Redesigning a minibinder for Aeoliella FlgN

Target, the FlgN protein from Aeoliella: MSSLATDNLAQLIRKKHQVLLQLRDIGLRQQQAVEAKATSTVLQLLGAKQHLIAALQMVERNLRPFQAEDPESRTWRNAEERAACARQQAECQQLLTEVMQLERDQEAKMVERRDQVAAQLRRANSAHQAASAYSQHRTPHSHAPISAPTAPPSHLDLSTGGR

Starting minibinder: GFLAYEFYLGDEEKPDAILTLGAEEGVIIIKLRLFGFIPRPVYIVLEDLDEAIEIYKLMKKNMPNLFKDVDDEKIEEVLEELEEEVEKAREEA

Structure prediction before any mutation:
């Protein structure tokens, strides 16, 4: 029984499918952890995600030569192996869509969390300033706008992280 | 109003992630963006320096290879500067 290039293709698609299933599982668990405000759990899941993304990158690199081929020129062991690989590839596309949607949803919730914490801290700071006005002579508030330097000259760019 | 510092993590020629430490809207932000597969940053919103240092340490514990070459003292210096910026912003709000 000879080795076929499509045996390697099918194995790569199977690996991709397994990685995407795990990424979806991580995304669902991360959703629950964000809702529960369990930051430590979010970081543990992020660590697991980092490994899975690296594995997916490896699989995608190994798939690159097959993407340049004419799919109709491939030799398969039989029609059943071809159909199974095609089904698994279609499932990969569905999983990718689900994972991407989970990632978008989580970013939105984290931005919402930022706004909530910022508002809470402003209220707490205003109460503290009122309470401590007796014990500190008021320092005149400087209003002068800083023209200028948007950042240290290195890789500073908050605008690239936003949308 | 922002102040932020970016650290490229992993291989200098082909980094695996960007860590952003920032002060924004009166809070400290830690963002981690993993490269590859259409990544979106994970934002972690922090109220003070002690929390920020603890979160940084936990990130490093969970992803040690990613932070292998990062100078922890530099990270802590940056977080101290960001706390000062955040406190200034809160007083002005």
């Amino acid at each position: 029984m000879s080795s076929l290039a499509t045996d390697n293709l099918a194995q790569l698609i199977r690996k991709k499918h397994q990685v995407l299933l795990q990424l979806r599982d991580i995304g669902l668990r991360q959703q629950q952890a964000v809702e529960a405000k369990a930051t430590s759990t979010v970081l543990q899941l992020l660590g697991a995600k980092q490994h899975l993304i690296a594995a997916l990158q490896m699989v995608e690199r190994n798939l690159r030569p097959f993407q340049a081929e004419d799919p109709e020129s491939r030799t398969w062991r039989n029609a059943e192996e071809r159909a199974a690989c095609a089904r698994q590839q279609a499932e990969c596309q569905q999983l990718l869509t689900e994972v991407m949607q989970l990632e978008r949803d989580q970013e939105a919730k984290m931005v919402e969390r930022r706004d909530q914490v910022a508002a809470q801290l402003r209220r707490a700071n205003s109460a503290h300033q009122a309470a401590s006005a007796y014990s500190q002579h008021r320092t005149p508030h400087s209003h002068a706008p800083i023209s200028a330097p948007t950042a240290p000259p290195s890789h500073l760019d908050l605008s690239t992280g936003g949308r | 109003g922002f102040l932020a510092y970016e650290f490229y993590l992993g291989d200098e020629e082909k980094p695996d992630a960007i860590l952003t430490l920032g002060a924004e809207e009166g809070v400290i932000i830690i963002k981690l963006r993993l490269f590859g597969f259409i990544p979106r940053p994970v934002y972690i919103v922090l109220e003070d320096l002690d929390e920020a240092i603890e979160i940084y340490k936990l990130m490093k514990k969970n992803m040690p290879n990613l932070f292998k070459d990062v100078d922890d003292e530099k990270i802590e210096e940056v977080l101290e500067e960001l706390e000062e910026e955040v406190e200034k912003a809160r007083e002005e709000a």

All structures and binding outcomes here were computed, with no affinity measurements behind them.

1. F2I+L58F greatly reduced predicted binding relative to the starting design, which remained the parent. Binder F2, on strand 1, had only grazed target L158, while L58, on helix 1, had rested against target S40 and L43. The mutant could not be placed reliably. An aromatic ring at 58 may have been too bulky, but neither replacement was tested alone.

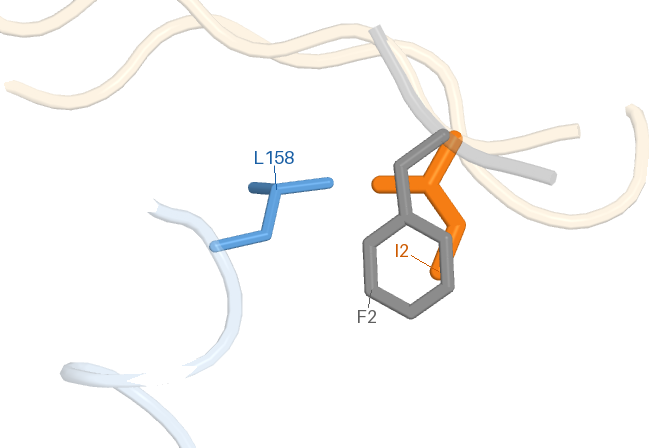
F2I near target L158, with the mutant overlaid on the parent's pose, the old side chain gray, the new one orange and the target blue. The close-ups each come from a single predicted structure, whose polar contacts are dashed; the discussion ignores those that don't recur across predictions.

2. E25D+R40L weakened the modelled interaction. On binder strand 4, R40 had contacted target E103, R104 and E107, forming a salt bridge with the last; leucine met only K49 and E103. Binder loop residue 25 remained marginal. The binder also shifted, separating its L34 from target I53 and its F37 from V99, so lost hydrophobic contact may have contributed.

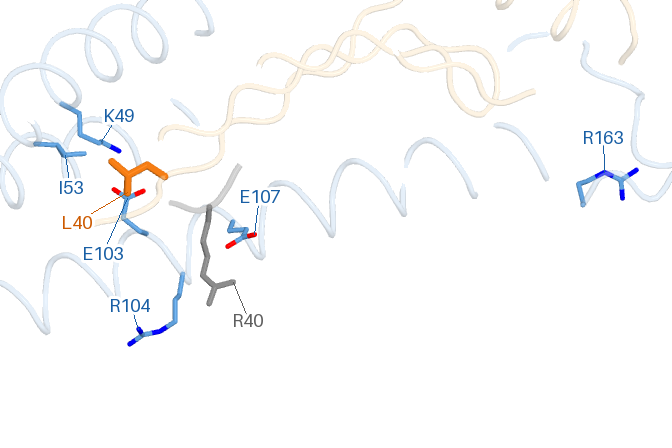
R40L with target K49, E103, R104 and E107.

3. L34I+F37I improved predicted binding, and this mutant became the parent. Binder residue 34, on strand 3, moved from target Q50 and I53 to L46 and Q50. Loop residue 37 went from target I53, L56, L96 and V99 to L56 and Q57. In the new pose, binder I55 reached target T39, while M63 left target G47 and R40 lost its salt bridge to E107, which was evidently dispensable. The branched side chains may have seated the binder better, though their effects were not separated.

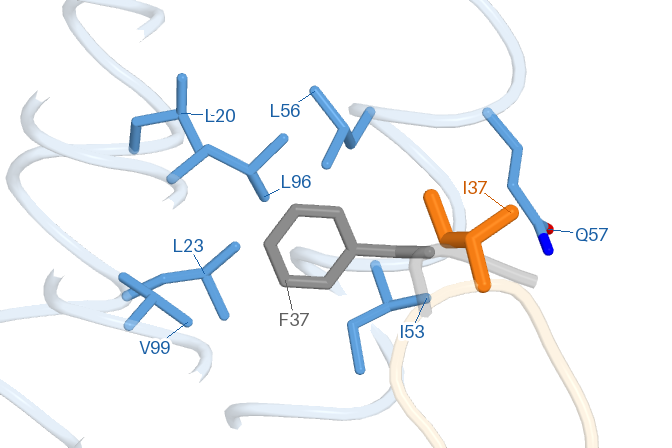
F37I among target I53, L56, Q57, L96 and V99.

4. V42S made the modelled interaction much weaker. The valine, on binder strand 4, had lain against target L46, and with serine no dependable complex emerged. This lone replacement suggested that L46 needed a nonpolar partner, since a small hydroxyl side chain covers a leucine poorly and is costly to bury.

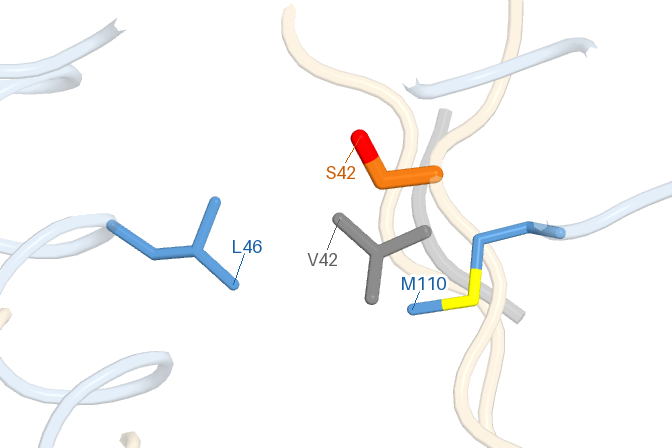
V42S beside target L46 and M110.

5. With F7W+I55L, predicted binding was sharply reduced. Binder F7, on strand 1, had made no consistent target contact, whereas I55, on helix 1, had touched target T39 and L43. The mutant's placement was too uncertain to interpret. The larger tryptophan could have disturbed the binder's fold, or leucine's shape could have fitted the interface poorly.

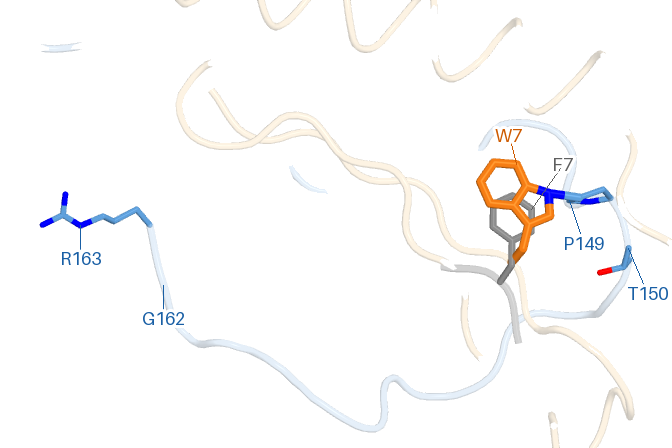
F7W with target P149, T150, G162 and R163.

6. M63E greatly weakened the modelled interaction. The methionine, in the loop after binder helix 1, had leaned on target L46 and Q50; glutamate yielded no trustworthy pose. As with V42S, the likely problem was a polar group beside L46, this time one carrying a full charge.

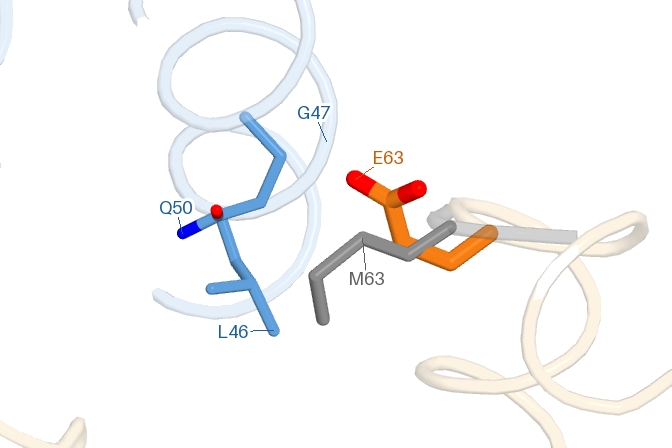
M63E next to target L46, G47 and Q50.

7. P41T improved predicted binding by a large margin and was carried forward. Both proline and threonine at this binder strand 4 position contacted target E107, but the pose adjusted and binder I37 gained target I53. Threonine suits a β-strand and restores the backbone NH that proline lacks, so a more regular strand may have positioned the neighbouring loop better.

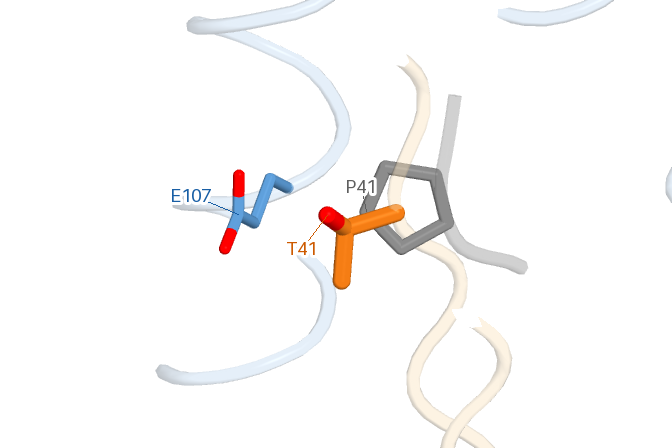
P41T beside target E107.

8. I44T+A93V left predicted binding essentially unchanged, and the parent was kept. On binder strand 4, I44 had covered target T39 and L43, while threonine just brushed T39. At the binder's C-terminus, valine firmed up alanine's faint contacts with target N125 and Q129. A loss and a gain may have cancelled, or both may have mattered little.

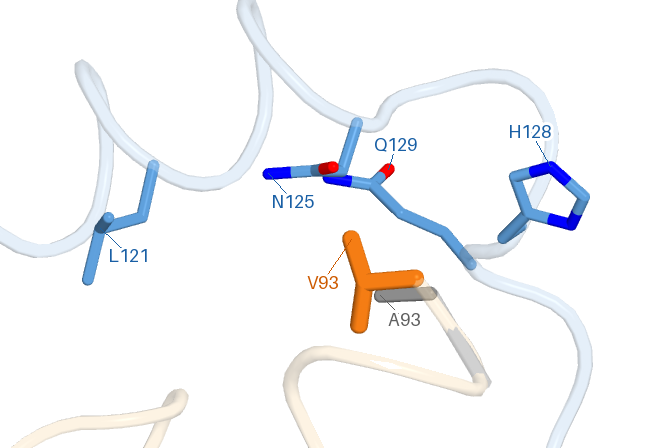
A93V near target N125 and Q129, with the parent overlaid on the mutant's pose.

9. L3S+D11M made no appreciable difference to the modelled interaction and was not retained. Binder positions 3, on strand 1, and 11, in a loop, had no persistent target contact before or after, consistent with a neutral result despite some movement of the binder.

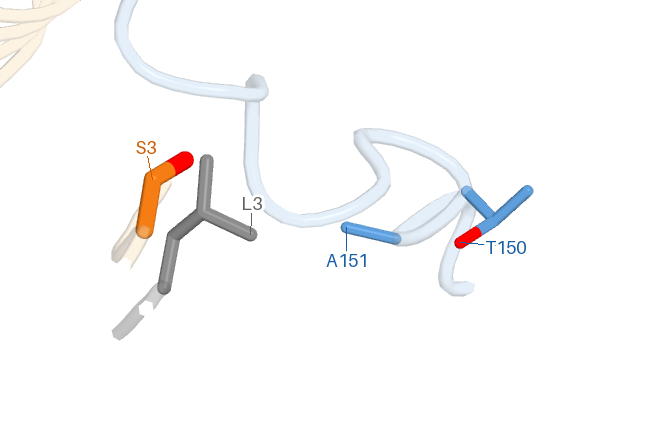
L3S with target T150 and A151.

10. L32M+N62D reduced predicted binding. Binder residue 32, on strand 3, skimmed target L46 in both forms. On helix 1, D62 kept asparagine's contacts with target L43 and Q44 and added a hydrogen bond to the Q44 backbone. These contacts did not explain the decline, although partly burying a charge could have cost more than the bond returned.

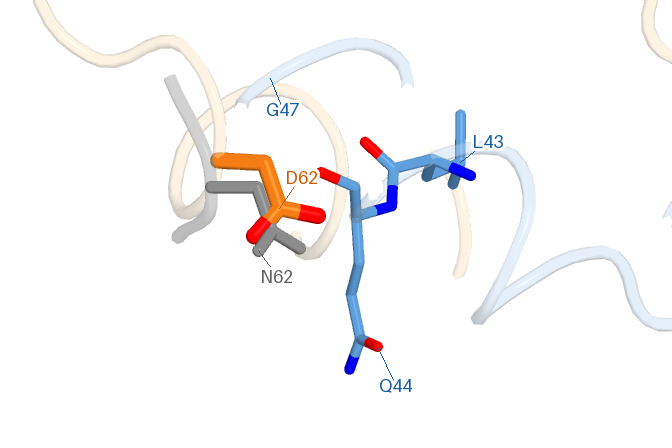
N62D alongside target L43, Q44 and G47.

11. After I34L+M59Q, the modelled interaction was far weaker. Binder I34 had engaged target L46 and Q50, but the restored leucine scarcely reached Q50. On helix 1, M59 had pressed against target L43, whereas glutamine only grazed L43 and L46. Binder I37, R40 and I44 also lost target I53, L46 and T39, respectively, although V27 gained target V117. Looser hydrophobic packing was the probable cause, through either replacement or both.

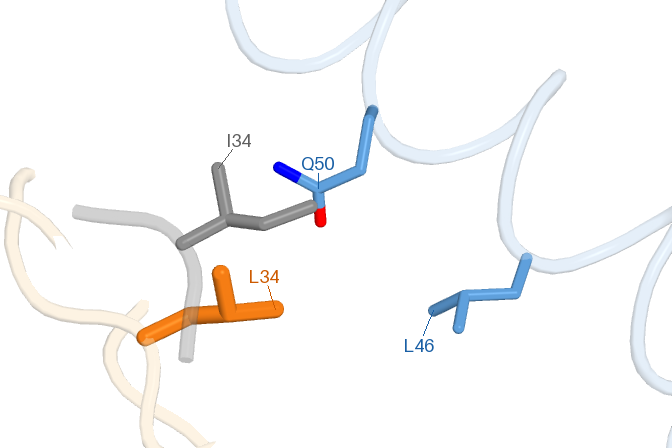
I34L beside target L46 and Q50.

12. V45H+A93D left predicted binding about level with the parent, which stayed in place. On binder strand 4, valine had touched target R114 and V117, and histidine retained only R114. Terminal residue 93 went from brushing target N125 and Q129 to brushing N125 alone. The V117 contact therefore seemed expendable.

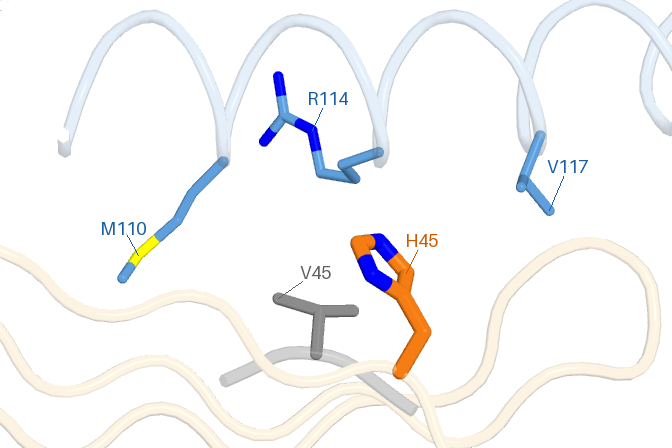
V45H with target M110, R114 and V117.

13. I55Y did not noticeably change the modelled interaction and was dropped. Tyrosine contacted target T39 and L43 as isoleucine had, although binder R40 slipped off target L46. The site apparently had room for a large ring, which cast some suspicion on F7W in mutant 5 without clearing I55L.

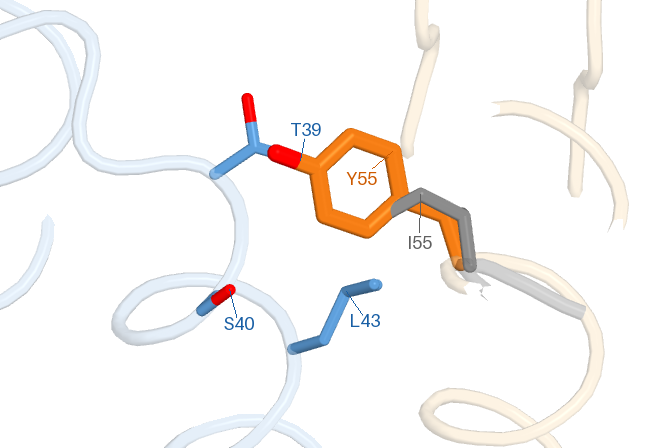
I55Y near target T39, S40 and L43.

14. E12P+Y43V strengthened the modelled interaction, giving a new parent. On binder strand 4, Y43 had sat against target M110 and V111; valine made only glancing contact with those and R114. Binder loop position 12 had no stable target contact either way. The contacts offered no clear explanation. Proline might have stiffened the loop, or the smaller valine might have let the binder settle differently.

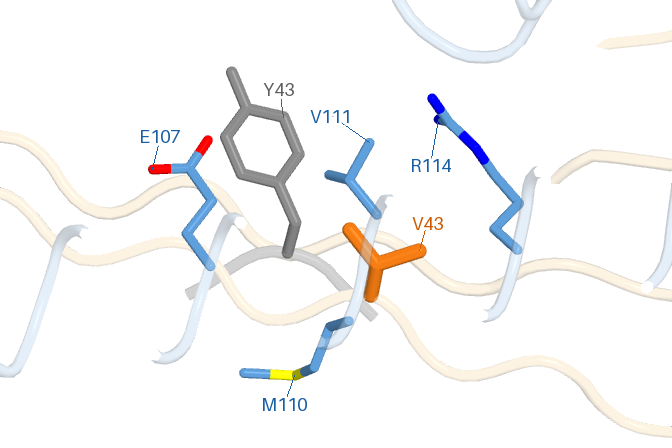
Y43V with target E107, M110, V111 and R114.

15. With E91A, predicted binding was effectively unchanged, so the parent stood. Neither side chain at this position on binder helix 2 held a lasting target contact, suggesting that the charge contributed little.

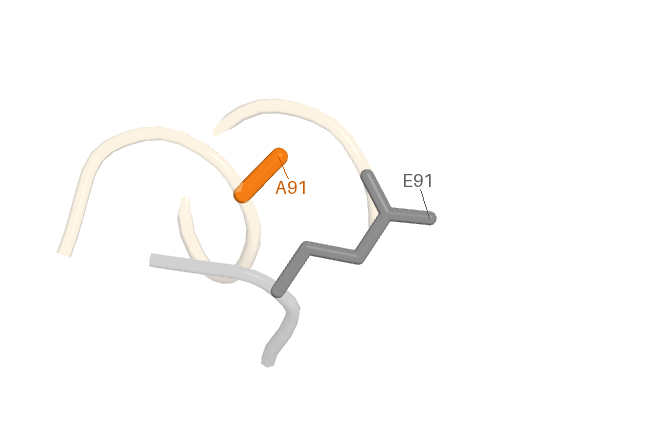
E91A, with no target residue close enough to draw.

16. Y8M+E25K gave a modelled interaction of similar strength and was not adopted. On binder strand 1, methionine reached target T150 and A151, where tyrosine had lacked a regular partner. In the binder's loop, lysine loosened the contact that E25 had made with target L121. These changes were presumably minor or offsetting.

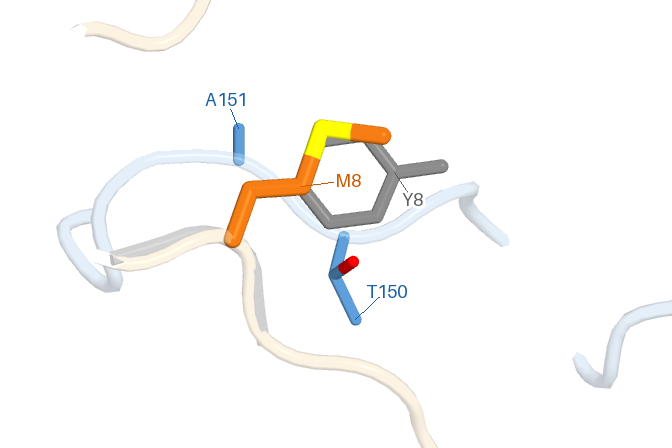
Y8M near target T150 and A151, with the parent overlaid on the mutant's pose.

17. L58Q left predicted binding much as it was, and leucine was retained. Glutamine preserved the contacts from binder helix 1 to target S40 and L43 and added a hydrogen bond to S40. The serine hydroxyl may have compensated for burying the amide, making a polar residue acceptable without any net gain.

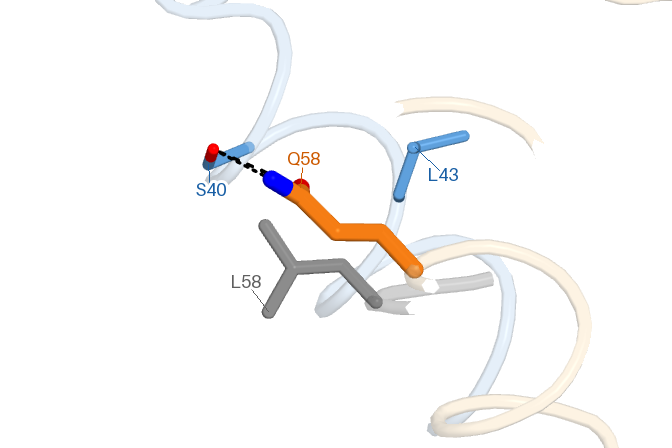
L58Q beside target S40 and L43.

18. E6D+L58I produced no clear change in predicted binding and was not kept. Shortening binder E6, on strand 1, removed its faint contacts with target L156 and D157. Isoleucine at 58 met target S40 and L43 just as leucine had, so the main packing appeared intact.

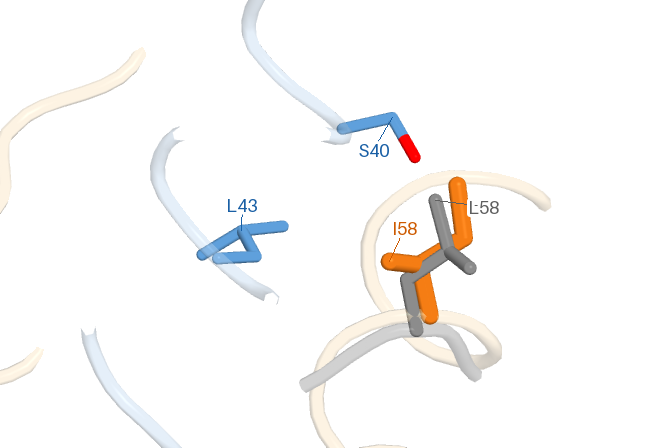
L58I beside target S40 and L43.

The best design overall was mutant 14, which carried E12P+L34I+F37I+P41T+Y43V. Its predicted binding was greatly improved over the start, and its interface was modelled with confidence.

Final sequence: GFLAYEFYLGDPEKPDAILTLGAEEGVIIIKLRIFGIIPRTVVIVLEDLDEAIEIYKLMKKNMPNLFKDVDDEKIEEVLEELEEEVEKAREEA

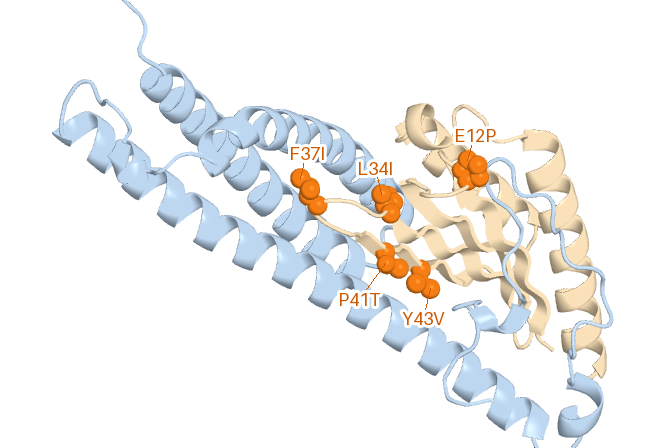
The final complex, with the target pale blue, the binder pale orange and side chains differing from the start as orange spheres.

Overall, the predictions favored nonpolar cover for target L43 and L46. Binder V42 and M63 gave the clearest evidence, since a single polar replacement at either was very damaging. Binder I34, I55 and M59 lined the same patch, with room for tyrosine at 55, while position 58 accepted leucine, isoleucine or glutamine. Nearby, binder I37 and I38 together covered target I53, L56, L96, V99 and M100, and binder R40 reached target L46, I53 and E103 while hydrogen bonding to Q50.

On binder strand 4, the models strongly preferred threonine to proline at 41. The I34 and I37 pair and the P12 and V43 pair were also favored, though only tested jointly. The main things to avoid were serine at 42 and glutamate at 63; paired replacements also argued, less certainly, against leucine at 40, phenylalanine at 58, glutamine at 59 and aspartate at 62. No mutant that added a hydrogen bond at 58 or 62 improved predicted binding.